The starting design is a 63-residue minibinder directed at the putative aminoacrylate peracid reductase RutC from Bacillota.

Target sequence: MFTQAISSPNAPKALGPYSQAIKLGDFVYLSGQIPMDPSTGAIVEGGIQEQTQQVLKNIEAVLSEMNLETRHVVKTTVFMTDLSEFDDMNKIYGAYFNEPFPARSTIQVVALPKGAKIEIECTVIDTLAYERQMNQGCGGGCSGGCSDGDCGCDCEEGHDCGCEECGK

Starting binder sequence: GTYIFPRKEYERLLSRGEPIREIIFRLAIRYGDNVKDAYELLDKVDNSERYVELDGDNIIVTV

Co-folded model of the target and the binder:
């Protein structure tokens, strides 16, 4: 079995025929998260902003089981029951993502489970192995590595280290 | 009050040219307990003296 089900105790329990997330190789698909407090099993009190915050906390909890962060999210789909609340949602959503932002679709739906105002589904790529390989390609950076005259490096500054182009 | 946030994220947002007020809001949403507390902090930031101190791996926001 190559697929791996992911489960976090810090996100709402999967009470049905689904997983919080499924991982196959580097590809991770998160179930849509609603603003359920995992400790109470109920939708959090408050409006769209409180609910958006709880959804994103639940997403982070699932990501952390894989040592991933919101920077590994490549696509979000945002389901809302009332798009007039989009700007208020977006203020909270924006606190959880940095450039480059994930691709995003936002759509209005008739209803969401348990009367939620918002649900967010994520597609994630686990890039940790690639990040480690990219870091190894310059031997931990050429900022100091070219001082021995045999770094064989393509310095972070495009041959600006101690190689011929750096002239140092 | 006194609020503590990660220094690295504060400095990253500051380096991007974001206004200090918006940086404090984002940090309060991300690292605080709830949205109500984040807006209360913003109200204090808007209506009183504030300053940000660097403290090791954290910043301290005093309002």
């Amino acid at each position: 079995m190559f697929t791996q089900a992911i489960s976090s105790p810090n996100a709402p329990k999967a009470l049905g025929p689904y997983s919080q997330a499924i991982k196959l190789g580097d590809f991770v698909y998160l179930s849509g998260q609603i603003p359920m407090d995992p400790s109470t099993g109920a939708i959090v009190e408050g409006g769209i902003q409180e609910q958006t915050q709880q959804v994103l906390k639940n997403i982070e909890a699932v990501l952390s089981e894989m040592n991933l962060e919101t920077r590994h999210v490549v696509k979000t789909t945002v389901f809302m029951t009332d798009l007039s609340e989009f700007d208020d949602m977006n203020k909270i959503y924006g606190a959880y993502f940095n450039e480059p932002f994930p691709a995003r679709s936002t759509i209005q739906v008739v209803a969401l489970p348990k009367g939620a105002k918002i649900e967010i589904e994520c597609t994630v790529i686990d890039t940790l192995a690639y990040e480690r390989q990219m870091n190894q390609g310059c031997g931990g950076g050429c900022s100091g590595g070219c001082s021995d005259g045999d770094c064989g490096c393509d310095c972070e500054e495009g041959h600006d280290c101690g190689c011929e182009e750096c002239g140092k | 009050g006194t609020y503590i946030f990660p220094r690295k994220e504060y400095e990253r947002l500051l380096s991007r040219g974001e206004p200090i007020r918006e940086i404090i809001f984002r940090l309060a949403i991300r690292y605080g307990d709830n949205v109500k507390d984040a807006y209360e902090l913003l109200d204090k930031v808007d209506n009183s003296e504030r300053y940000v101190e660097l403290d090791g791996d954290n910043i301290i926001v005093t309002v």

All structures and effects on binding here come from computation, not measurement. The binder lies against a mostly helical patch of the target, with its second helix in the middle. From that helix, F25 rests on target K91, I29 covers target I92 and A95, and R30 forms a salt bridge with target E60. Binder R26 hydrogen-bonds to target N98 and to the backbone of target G94 and F97.

On one flank, R12 and R16 of the binder's first helix meet the target loop residues N98 and E99. On the other, V35 and Y39 of its third helix settle around target Q49. Each variant mutates the best binder so far, which we call the reference.

Will R26V and I29S, both in the second helix, let the binder engage the target more strongly?

Result: No, far less strongly, by prediction. In the reference, R26 hydrogen-bonds to target G94, F97 and N98, while I29 lies over target I92 and A95. The variant cannot be placed on the target with confidence, so its contacts are unknown. The smaller side chains probably sacrifice hydrogen bonding and hydrophobic contact, but we cannot divide the blame. Neither is kept.

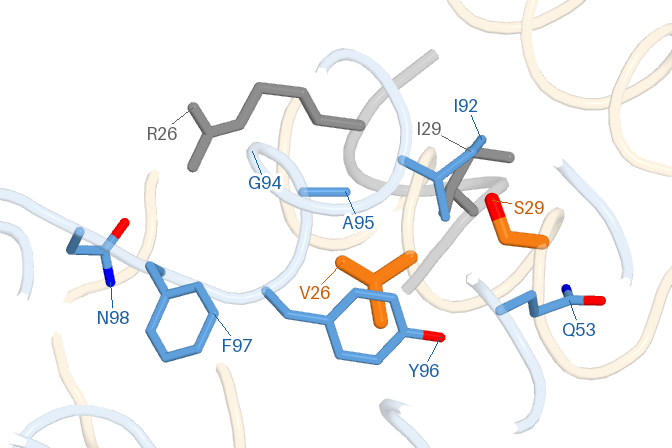
R26V and I29S, with old side chains in gray, new ones in orange, and target residues including Q53, I92, A95 and N98 in blue. In every panel, a dashed line is a polar contact in that particular model; the text counts only contacts that most of the models share.

Does R12Y, in the first helix, make this a better binder?

Result: Yes, it is predicted to. Arginine both leans on target N98 and hydrogen-bonds to it, whereas tyrosine keeps only the close contact. A flat, uncharged ring may suit this loop better than a flexible charged chain, even at the price of a hydrogen bond. R12Y joins the reference.

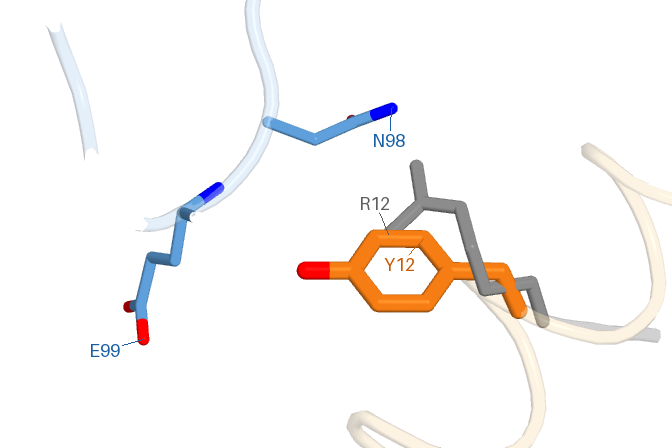
R12Y beside target N98 and E99.

Would a variant with I29V in the second helix and N34E in the following loop bind less well than the reference?

Result: No, it is expected to bind about as well. Like isoleucine, valine sits against target I92 and A95, with its backbone hydrogen-bonded to target Q53 and Y96. Binder residue 34 only grazes target Q53 in either form. The reference stands.

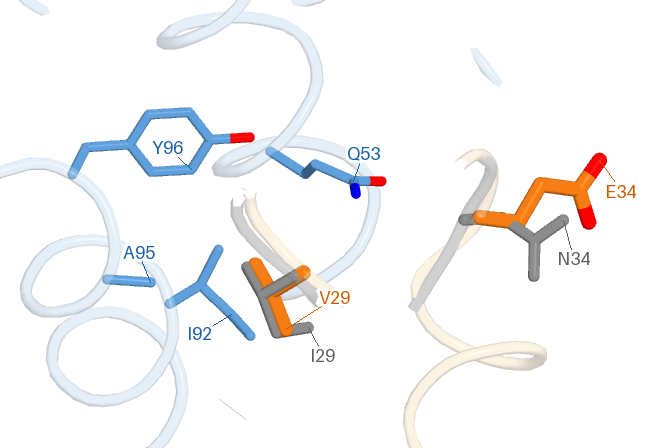
I29V and N34E with target Q53, I92, A95 and Y96.

True or false: the variant with the loop mutation D33E binds less tightly than the reference.

Result: False; computed binding is roughly equal. Both residues hydrogen-bond to target K57 through their backbone, and lengthening the acidic side chain adds no new contact. We keep D33.

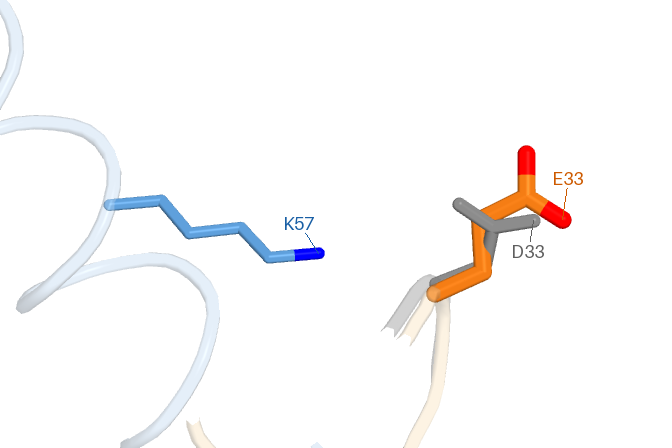
D33E next to target K57.

Will Y39M, in the third helix, give the binder a stronger hold on the target?

Result: No, the modelled hold is weaker. Tyrosine lies against target Q49 and hydrogen-bonds to it, while methionine scarcely reaches it. Losing the broad ring and its hydroxyl is the likely cost, and Y39 stays.

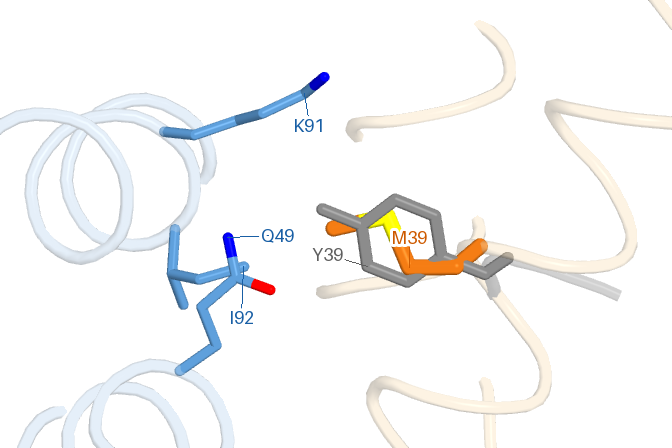
Y39M with target Q49, K91 and I92.

Does pairing R26N in the second helix with Y39Q in the third improve the binder?

Result: No, the prediction is a worse binder. Asparagine still touches target A95 but lacks arginine's hydrogen bonds to target G94, F97 and N98, and glutamine lets go of target Q49. Elsewhere, binder E9 gains a hydrogen bond to target N98 and binder F25 settles onto target I92, apparently without making up the loss. Either mutation could be responsible, and both are dropped.

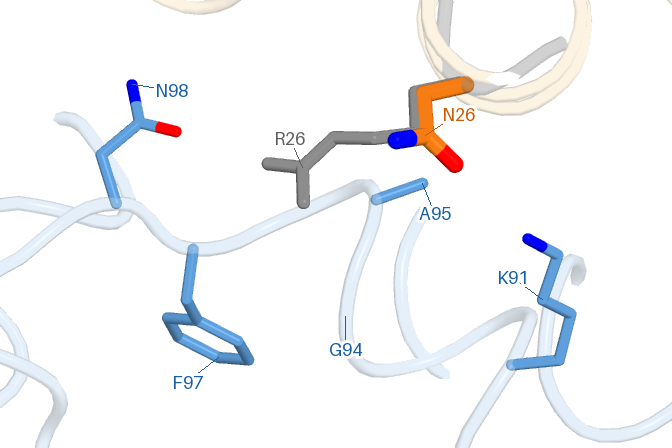
R26N among target K91, G94, A95, F97 and N98.

Would the variant with Y39Q alone bind less well than the reference?

Result: Yes, less well, as computed. Glutamine can form hydrogen bonds, yet it makes no lasting contact where tyrosine held target Q49. So this mutation is harmful even without R26N. Taken with the methionine variant, it suggests that the rigid ring matters, supplying surface and positioning the hydroxyl. Tyrosine remains.

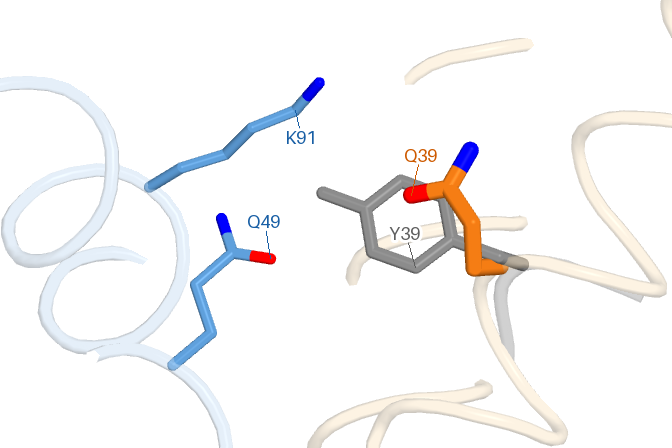
Y39Q near target Q49 and K91.

True or false: L13Q, in the first helix, loosens binding relative to the reference.

Result: False; predicted binding is much the same. Leucine only brushes target N98, and glutamine forms a hydrogen bond to it. Polar groups must give up bonds to water to pair with each other, which may be why the new bond brings no clear gain. L13Q is not carried forward.

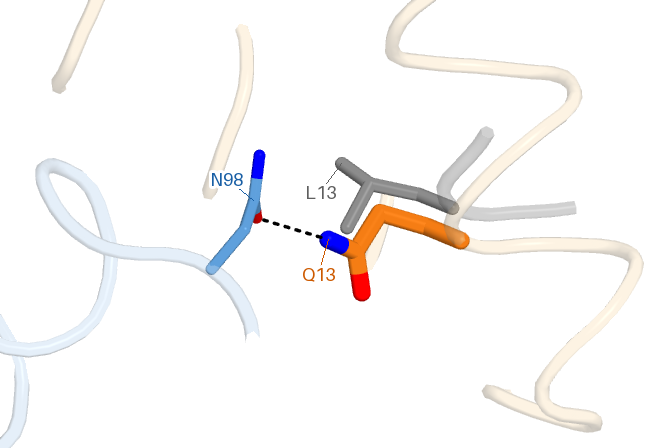
L13Q beside target N98.

Will I29V by itself let the binder engage the target more strongly?

Result: No, about as strongly in the model. Contact with target I92 and A95 survives, as do the backbone hydrogen bonds to target Q53 and Y96. This hydrophobic spot seems to tolerate a branched side chain one carbon smaller. The reference retains isoleucine.

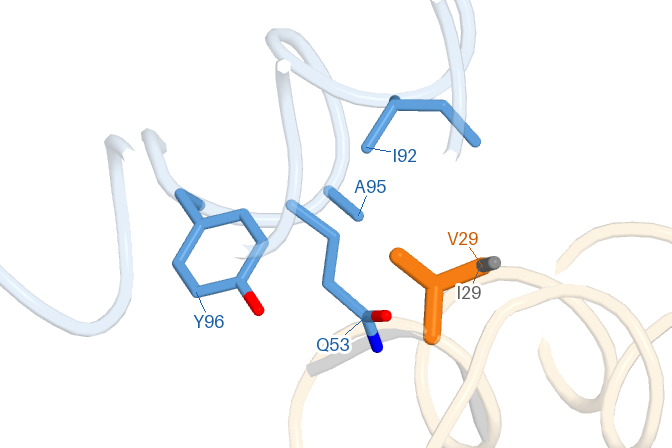
I29V against target Q53, I92, A95 and Y96.

Does F25E, in the second helix, make for a better binder?

Result: No, a worse one, by prediction. Glutamate lies along target K91, as phenylalanine does, and adds a salt bridge to it. But binder R26 loses contact with target A95, and the backbone of binder I29 loses its hydrogen bond to target Y96. The ring may help seat the whole helix in a way that a charge pair cannot, and F25 stays.

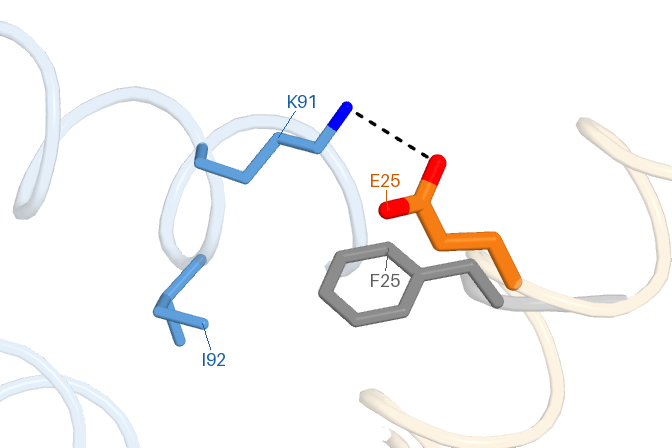
F25E with target K91 and I92.

Would the loop variant D33V bind the target less well than the reference?

Result: No, it is expected to bind better. The residue's backbone hydrogen bond moves from target K57 to target Q53. Binder E22 also gains a salt bridge with target K91, while binder V35 comes away from target Q53. Since exchanging one acid for another made little difference here, a nonpolar side chain may help by letting the binder sit differently. D33V joins R12Y in the reference.

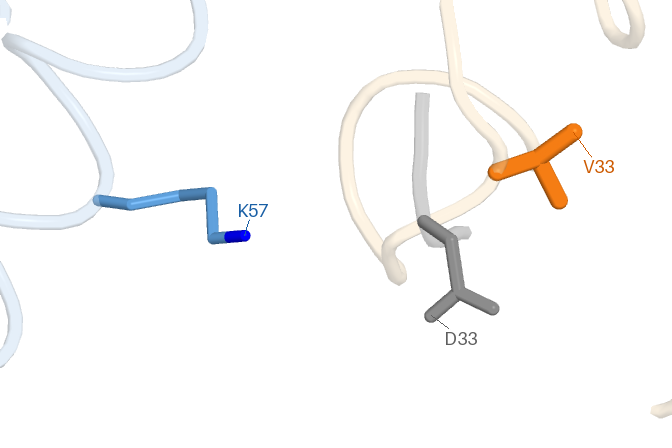
D33V next to target K57.

True or false: the F25Y variant, changed in the second helix, binds less tightly than the reference.

Result: True, and the predicted loss is large. Phenylalanine rests on target K91, but tyrosine only skims target K91 and I92. The salt bridge from binder E22 to target K91 disappears, although binder R30 gains close contact with target E60. The added hydroxyl may be too bulky or too polar for this spot, and polarity would also fit the glutamate variant. We keep F25.

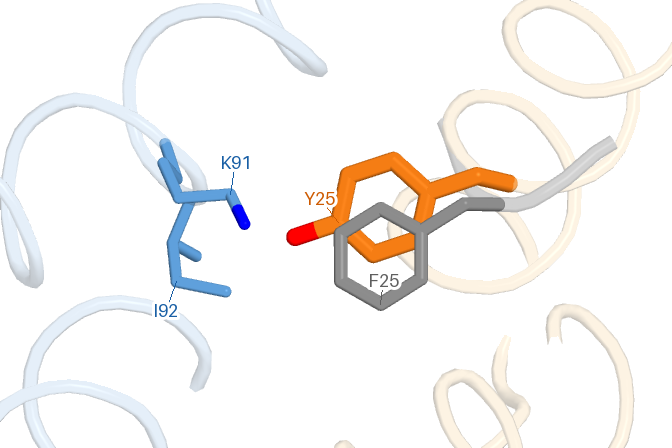
F25Y with target K91 and I92.

Will L42E, in the third helix, strengthen the binder's grip?

Result: No, the computed grip is about the same. Leucine has no stable contact with the target, whereas glutamate forms a salt bridge with target K91. However, binder E22 loses its own bridge to that lysine, so the variant appears merely to swap partners. The reference is unchanged.

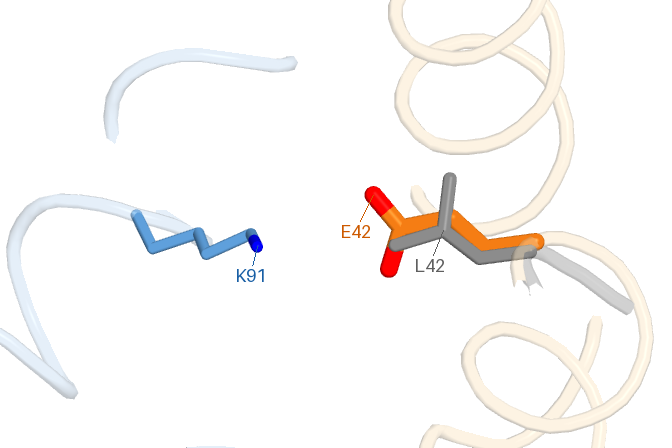
L42E near target K91, with the old binder superimposed on the new pose.

Do R26E in the second helix and R50E in a later loop make this a better binder?

Result: No, it is modelled as a worse one. Glutamate at 26 still touches target A95 but cannot donate arginine's hydrogen bond to the backbone of target G94. Binder residue 50 makes no sustained contact before or after. That points toward R26E, although the two charge reversals are not tested apart. Neither is kept.

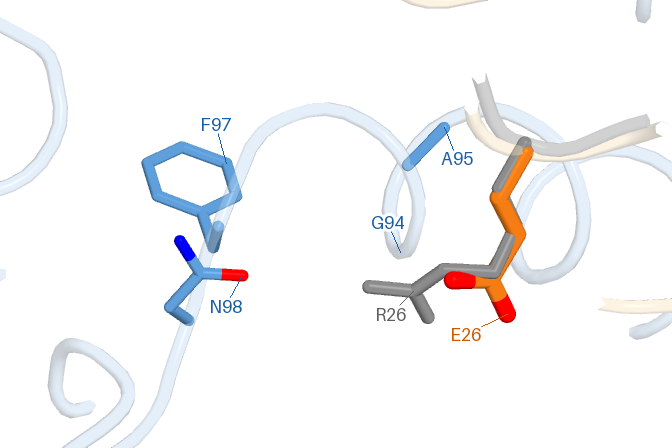
R26E among target G94, A95, F97 and N98.

Would a variant with Y12R in the first helix and V33T in the loop bind less well than the reference?

Result: Yes, far less well, according to the prediction. Arginine regains its hydrogen bond to target N98, but threonine lacks valine's backbone hydrogen bond to target Q53 and only grazes that residue and target K57. Binder V35 returns to target Q53, and binder E22 loses its bridge to target K91. Arginine has already ranked below tyrosine at 12, so it probably contributes; threonine's share is not isolated. Y12 and V33 remain.

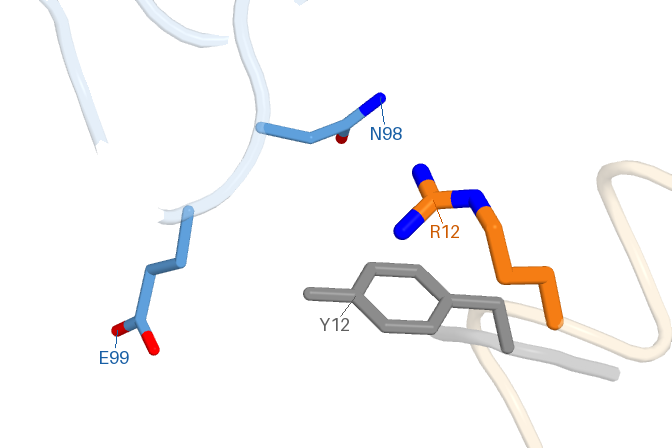
Y12R beside target N98 and E99.

True or false: with T2R in the first strand and N34S in the loop, the variant binds less tightly than the reference.

Result: False; it is predicted to bind more tightly. Binder residue 2 has no persistent contact with the target in either form, and serine at 34 only brushes target Q53, as asparagine does. The contacts do not explain the gain, and neither mutation can claim it alone. Both enter the reference.

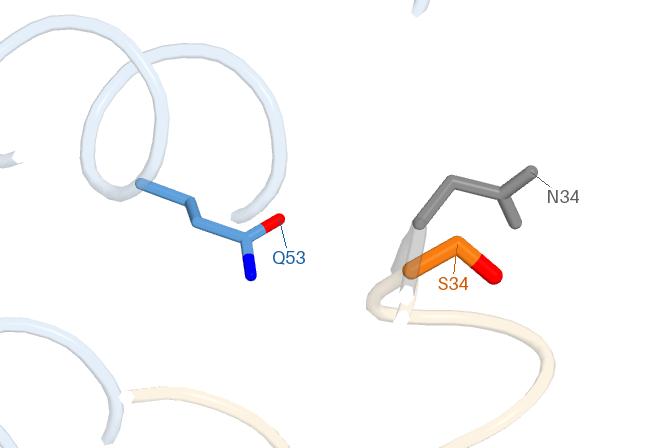
N34S near target Q53.

Will R21K, in the second helix, let the binder engage the target more strongly?

Result: No, about as strongly, as computed. The positive charge is conserved, and neither side chain keeps up any contact with the target. R21 stays.

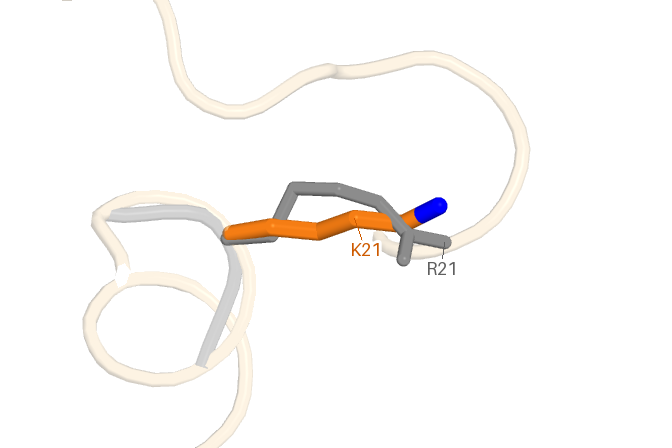
R21K, with no target residue near enough to be shown.

The best design overall carries T2R, R12Y, D33V and N34S. It is predicted to bind far better than the starting design, and its interface is modelled with confidence.

Final binder sequence: GRYIFPRKEYEYLLSRGEPIREIIFRLAIRYGVSVKDAYELLDKVDNSERYVELDGDNIIVTV

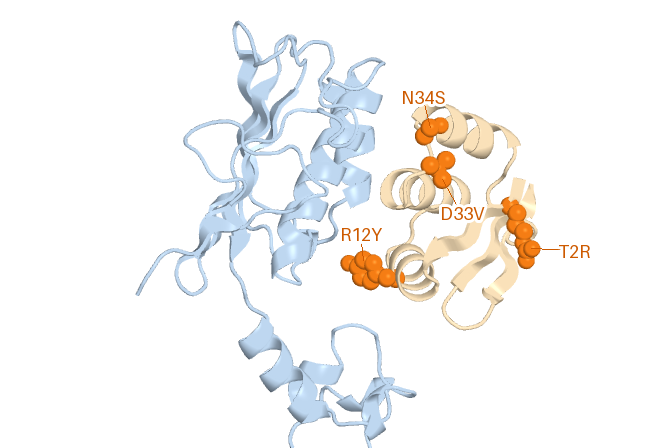
The final complex, with the target in pale blue, the binder in pale orange, and side chains that differ from the start as orange spheres.

So what does this target want from a binder? At the centre, the predictions favor phenylalanine at 25 against target K91 and I92, and a branched hydrophobic residue at 29, isoleucine or valine, over target I92 and A95. They also favor arginine at 26, reaching target G94, F97 and N98, though it is only ever replaced alongside another mutation.

On the flanks, they favor tyrosine at 12 against target N98, tyrosine at 39 against target Q49, and valine over an acid at 33. Binder R2 and S34 help as a pair, for reasons unknown. The final model also places binder V35 on target Q49 and E50, and pairs binder R16, E22 and R30 with target E99, K91 and E60 respectively, but no variant mutates those positions.

The predictions argue against polar substitutes at 25, even tyrosine, against flexible chains in place of the ring at 39, and against shrinking 26 and 29 together. Nor do they reward a hydrogen bond or salt bridge for its own sake: those added at 13, 25 and 42 bring no predicted gain.